Q: What is the target, and what kind of site does it offer?

A: It is a thiosulfate sulfurtransferase from Flavobacterium. The site spans helices and loops and is rich in charged side chains.

Q: The target sequence is: MKSKILFSTIFFFTLFFSYAQIKTVEVNAFAKEIKTTQKPQILDVRTPEEFAGGHIDNAANIDWQNENFVKNTEKLDKNKPVYVYCRSGKRSLKASEKLEELGFKKIYNLDGGYLQWNAESTKTAK

The starting binder, a 75-residue minibinder, is: QPLKEYGSAGEVIAEIERLRRFGEAATTEADVDRFYDEADDLHSAIRDQFSGADARELRERLAEVKADVFRRQQQ

The predicted pose of the binder on its target:
Amino acid sequence: MKSKILFSTIFFFTLFFSYAQIKTVEVNAFAKEIKTTQKPQILDVRTPEEFAGGHIDNAANIDWQNENFVKNTEKLDKNKPVYVYCRSGKRSLKASEKLEELGFKKIYNLDGGYLQWNAESTKTAK
Amino acid sequence: QPLKEYGSAGEVIAEIERLRRFGEAATTEADVDRFYDEADDLHSAIRDQFSGADARELRERLAEVKADVFRRQQQ
Repeated sequence: MKSKILFSTIFFFTLFFSYAQIKTVEVNAFAKEIKTTQKPQILDVRTPEEFAGGHIDNAANIDWQNENFVKNTEKLDKNKPVYVYCRSGKRSLKASEKLEELGFKKIYNLDGGYLQWNAESTKTAK
Repeated sequence: QPLKEYGSAGEVIAEIERLRRFGEAATTEADVDRFYDEADDLHSAIRDQFSGADARELRERLAEVKADVFRRQQQ
């Protein structure tokens, strides 16, 4: 009888999971979060060539496909939000999943990537 | 979807060259996006299936293709 209770207790304890938050959000929500965050950690995970061709203001470029991606993220604060984007949102989702694995607590992934950011900026910004 | 398995570095080089031709010929945003999607899949295959000097060379070749296609698309 007592061994069943012990197994149940161990099983429940192992189900405790630190739930990291990856939120894939559209351009307007992403922009609003950045605007309302003091010194936001904005991460462009595209190639250096893509970054040089245009990027979100104050973004840091850490190429997802660089073999040193993990080492290059060591300068980021895992307890602060990170705002991650790529060209269309697919590389940045993979990068977000790696960041979650590394212990980042809050991760915002830009749906539609820099393509949507640039398109929306052209429509509404001067 | 599981990544395609490659039997040799030569098969990956052939795929890198196919991807170059596709990216250089791309004229729509959808095709450019597909180029980067396929490049990311190939990067993952190289990482998971190759090591050492072969993996380094394949990564360098793929990186060069991505850079060249980007520059072509700016023209």

How do they meet?

A: All structures and binding effects here are predictions and may be mistaken. The binder's second helix forms salt bridges from Glu29 and Asp33 to target Arg87, from Asp37 to Lys90, and from Asp40 and Asp41 to Lys94. Binder Tyr36 lies against target Glu50, Arg87 and Arg91. From the third helix, Phe70 rests on target Glu49 and Glu50. This design is the initial baseline.

Q: What do the binder edits R59K and A67P do?

A: They are predicted to impair binding. In the binder's third helix, Arg59 grazes target Glu67 and Ala67 sits against target Glu49. The edited design has no reliable pose. Proline may disrupt the helix, but its effect cannot be separated from the lysine's.

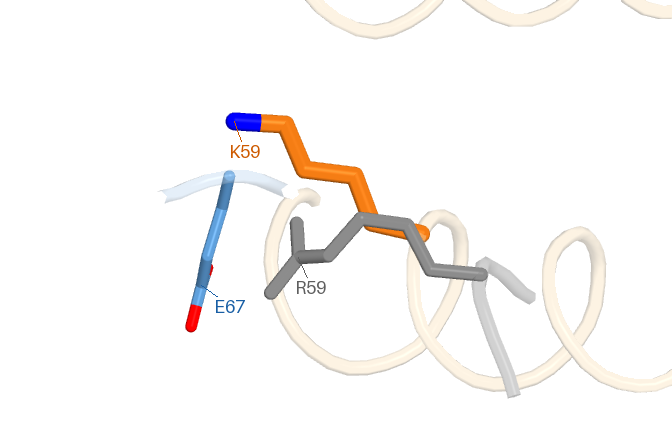
R59K beside target Glu67, with the old side chain gray, the new one orange and target residues blue, as in all close-ups. Each close-up shows one of several predicted models, with close polar atoms joined by dashes; the text follows the consensus of the predictions, so the two can differ.

Q: What about V32A with R71Y?

A: Predicted affinity decreases. Binder Val32 rests against target Arg87, while Arg71 only brushes target Glu49. Alanine offers less surface for packing, which may matter, though the new pose is too uncertain to tell.

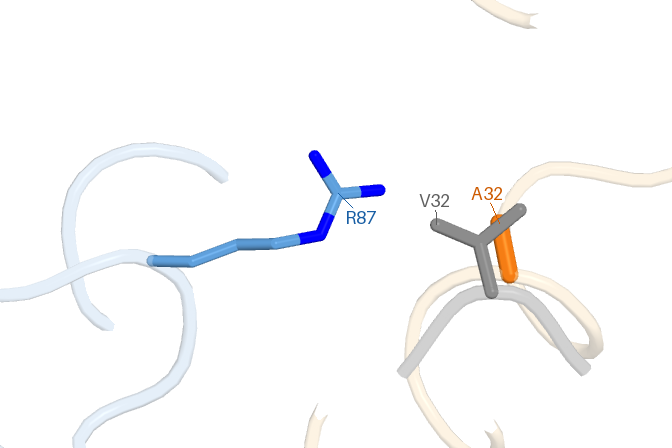
V32A near target Arg87.

Q: And L62V with K66A?

A: The modelled interface deteriorates. Binder Lys66 hydrogen-bonds to target Gln65, which alanine's side chain cannot do. Leu62 has no lasting target contact, so shortening it might affect the binder's own packing. Without a dependable pose, the cause stays open.

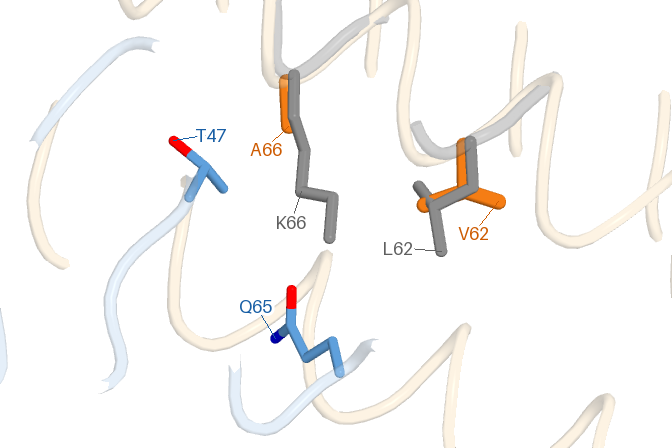
K66A and L62V laid onto the baseline's pose, with target Thr47 and Gln65.

Q: How does R59E with A67E fare?

A: The predicted effect is negative. These edits put acids where the binder approaches target Glu67 and Glu49. Repulsion is a plausible explanation, but the design cannot be placed with confidence.

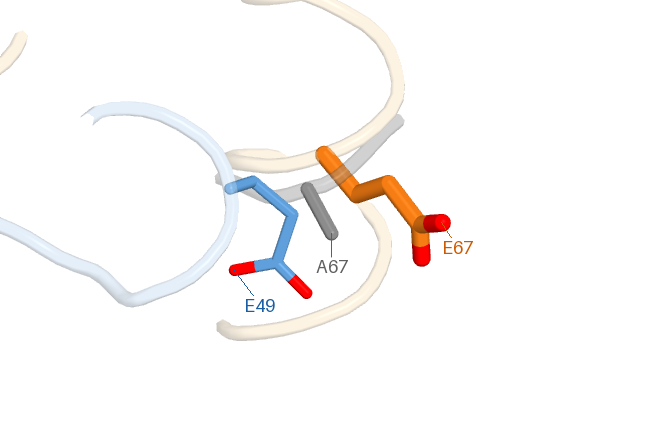
A67E near target Glu49.

Q: What happens with H43F and K66A?

A: Predicted affinity is about unchanged, so the baseline stays. Binder His43, in the second helix, lies against target Gln65 and hydrogen-bonds to its backbone. Phenylalanine keeps only the packing, and Ala66 loses the lysine's bond to Gln65. Elsewhere, binder Arg59 settles against target Glu67, while binder Asp33 loses a hydrogen bond to target Ser88.

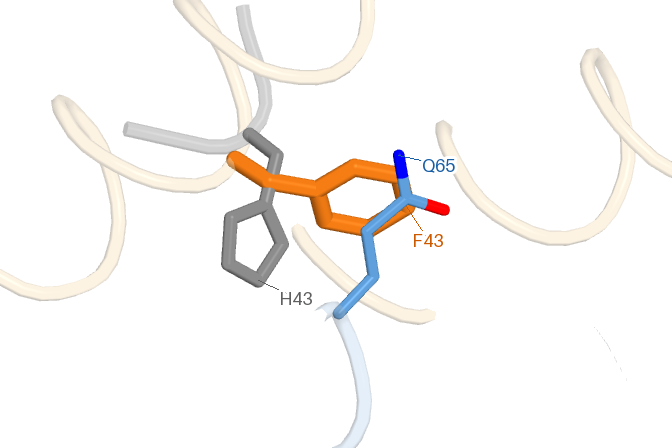
H43F beside target Gln65.

Q: And H43F with K66V?

A: The modelled interface improves, and both edits enter the baseline. Binder Phe43 again lies on target Gln65, and the same hydrogen bonds disappear. Val66 just brushes target Thr47. Only valine versus alanine separates this design from the previous one, so valine appears to suit the position better, although so faint a contact hardly explains why.

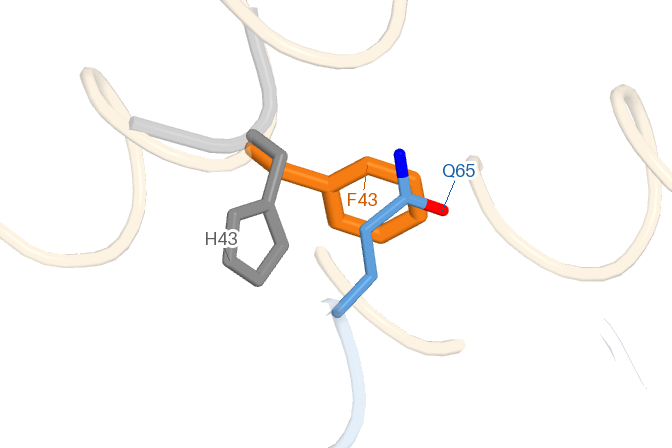
H43F with target Gln65.

Q: What do R47Q and A67K do?

A: The pair is predicted to impair binding. Binder Arg47 lightly touches target Trp64, and Ala67 sits against target Glu49. Glutamine removes a positive charge and lysine adds one near an acid, but no trustworthy pose emerges to show which matters.

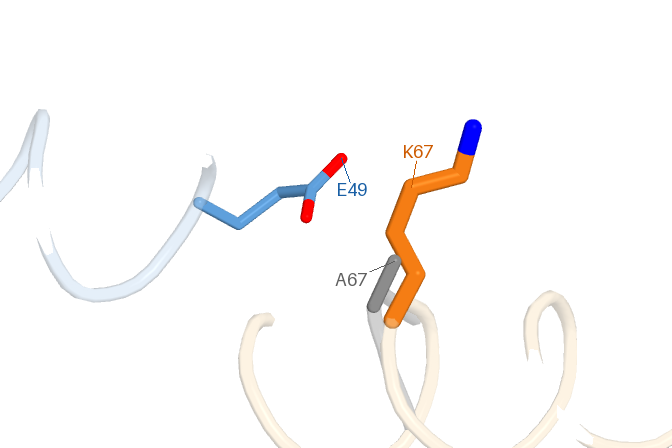
A67K near target Glu49.

Q: How about V32I with A67R?

A: Predicted affinity decreases. Binder Ile32 only grazes target Arg87, where valine sits snugly. Arg67 lies against target Glu49, as alanine does, without forming a salt bridge. Binder Arg47 gains a hydrogen bond to the backbone of target Trp64, which apparently does not make up for the poorer packing or some other cost.

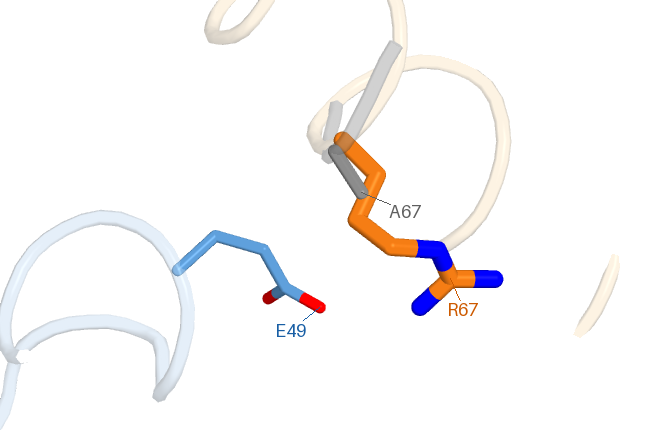
A67R beside target Glu49.

Q: What follows from D40L and F70H?

A: The modelled interface deteriorates sharply, leaving no reliable pose. In the baseline, binder Asp40 hydrogen-bonds to target Gln65, lies against Arg91 and forms a salt bridge with Lys94. Leucine can make neither polar interaction. Histidine also offers a smaller, more polar ring than Phe70 to target Glu49 and Glu50. Either loss could contribute.

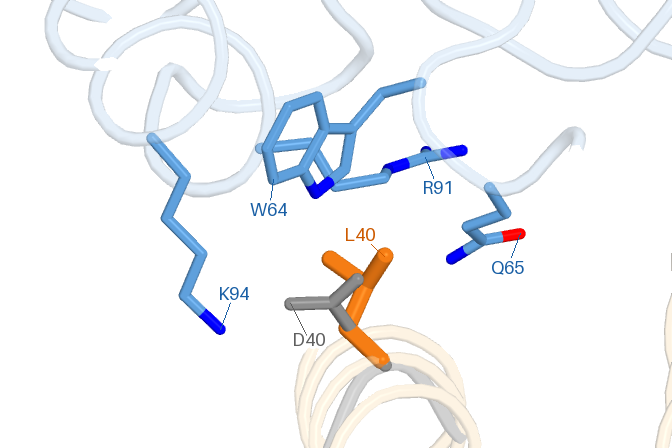
D40L laid onto the baseline's pose, with target Trp64, Gln65, Arg91 and Lys94.

Q: And E29I with V32E?

A: The predicted effect is roughly neutral, and neither edit is kept. Binder Glu29 by now only skims target Arg87 and Leu115, and isoleucine makes no lasting contact. Glu32 trades valine's packing for a salt bridge with Arg87, while binder Tyr36 loses its contact with target Glu50. The gains and losses may cancel.

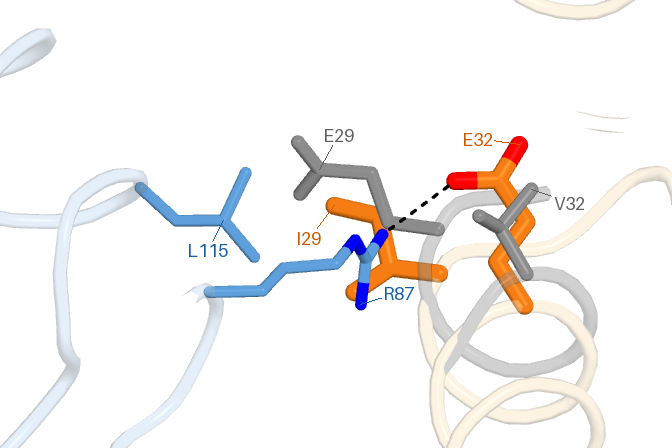
V32E and E29I with target Arg87 and Leu115.

Q: What about D40G with F43L?

A: Predicted affinity decreases steeply. Glycine removes binder Asp40's links to target Gln65, Arg91 and Lys94, and it tends to destabilize helices. Leucine replaces the flat ring resting on Gln65. With the pose uncertain, the loss cannot be assigned to either edit alone.

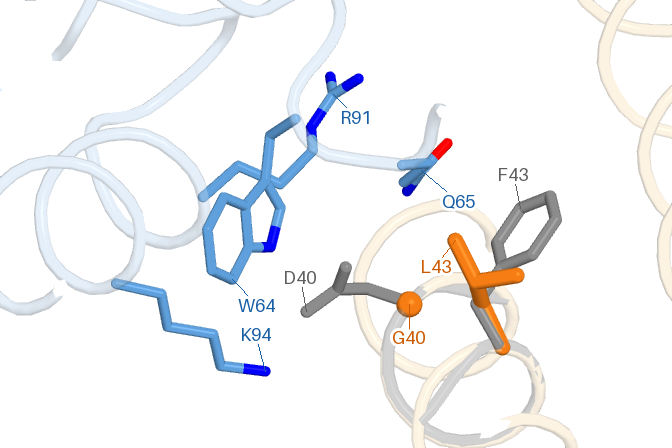
D40G and F43L laid onto the baseline's pose, with target Trp64, Gln65, Arg91 and Lys94.

Q: What do A39K and S44D do?

A: They are predicted to improve binding greatly, and both join the baseline. Neither binder Ala39 nor Ser44, in the second helix, has a lasting target contact. Now Lys39 hydrogen-bonds to target Gln65, despite lying near the like charge of Arg91, and Asp44 forms a salt bridge with target Lys94.

The neighbouring binder residues adjust: Asp40 switches its salt bridge from Lys94 to Arg91, Asp41 gains one with Lys90, and Asp37 loosens against Lys90. The acids seem better distributed across the target's basic patch, though the credit belongs to the edits jointly.

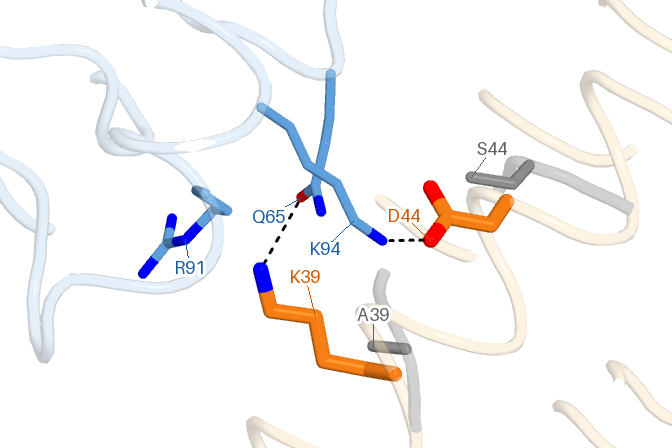
A39K and S44D with target Gln65, Arg91 and Lys94.

Q: How does D37E with D40S fare?

A: The predicted effect is strongly negative, and the pose becomes unreliable. Binder Asp37 only grazes target Lys90, and glutamate preserves its charge. Asp40, however, bonds to target Gln65, pairs with Arg91 and lies against Lys90. Serine is shorter and uncharged, making it the likelier culprit. Every design replacing Asp40 so far fares much worse in the predictions, though always with another edit present.

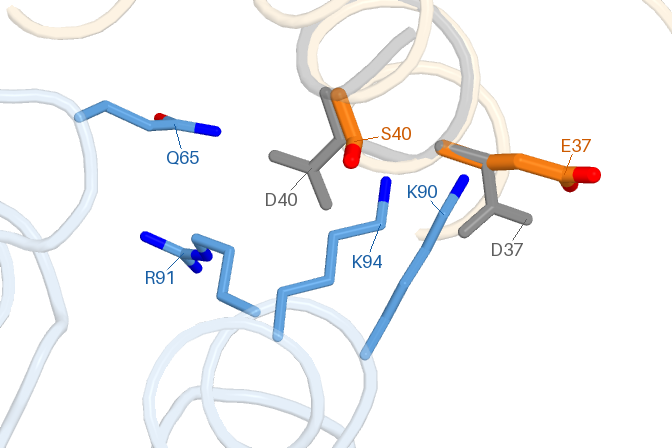
D40S and D37E laid onto the baseline's pose, with target Gln65, Lys90, Arg91 and Lys94.

Q: And E29Q with R71Y?

A: The modelled interface deteriorates. Binder Glu29 has no lasting contact in this baseline, whereas Gln29 brushes target Arg87. Tyr71 lies against target Glu49 more closely than arginine does. The contacts do not explain the decline, though each edit removes a charge opposite to that of a nearby target residue.

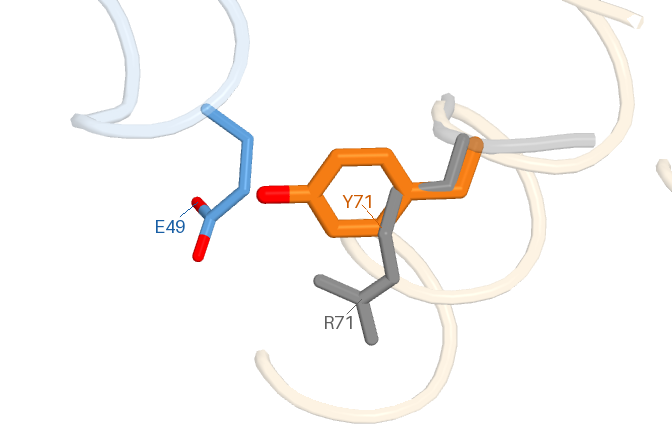
R71Y beside target Glu49.

Q: What happens with F43I and F70V?

A: They are predicted to impair binding severely. Binder Phe43 covers target Gln65, and Phe70 covers target Glu49 and Glu50. The smaller, branched replacements probably cannot supply the same broad surfaces, and they suit helices less well. No dependable pose is available to check this.

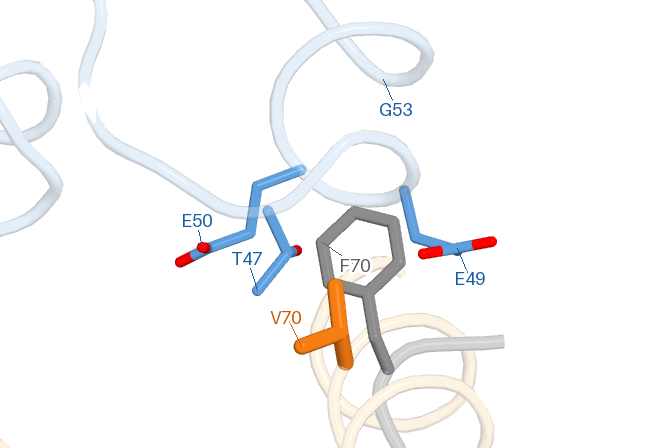
F70V with target Thr47, Glu49, Glu50 and Gly53.

Q: What about A67K with F70Y?

A: Predicted affinity increases, and both edits are carried forward. Binder Lys67 lies against target Glu49, as alanine does, and Tyr70 keeps the ring's contacts with Glu49 and Glu50. A positive charge and a hydroxyl may suit this acidic patch, though neither forms a new polar bond. A67K also appears in the earlier unfavorable design with R47Q, so its effect may depend on context, or the partner edits may decide both outcomes.

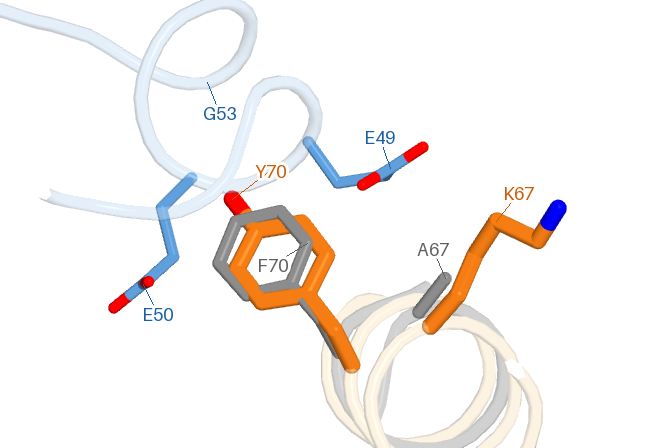
F70Y and A67K with target Glu49, Glu50 and Gly53.

Q: Which design is best overall?

A: This last one, carrying A39K, H43F, S44D, K66V, A67K and F70Y. Its modelled interface is confident and greatly improved over the start. Its sequence is: QPLKEYGSAGEVIAEIERLRRFGEAATTEADVDRFYDEKDDLFDAIRDQFSGADARELRERLAEVVKDVYRRQQQ

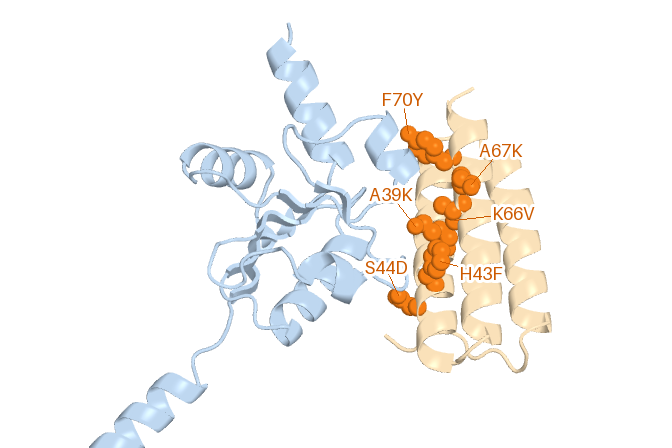
The final complex, with the target pale blue, the binder pale orange and side chains that differ from the start as orange spheres.

Q: What does this target want from a binder?

A: The predictions favor acids along the binder's second helix: Asp33 facing target Arg87, Asp37 and Asp41 facing Lys90, Asp40 facing Arg91, and Asp44 facing Lys94. Around target Gln65, they favor hydrogen bonds from binder Lys39 and Asp40 and an aromatic ring at position 43.

They also favor binder Tyr36 against target Glu50 and Arg87, and Tyr70 against Glu49 and Glu50. Basic binder residues complete the modelled interface, with Arg47 at target Trp64, Arg56 and Arg59 pairing with Glu67, and Lys67 beside Glu49. At binder position 66, valine does better than alanine.

The predictions disfavor replacing Asp40, shrinking the rings at 43 and 70, placing acids at 59 and 67, and putting proline in the third helix. Those warnings come from paired edits, so the cost of each alone remains uncertain.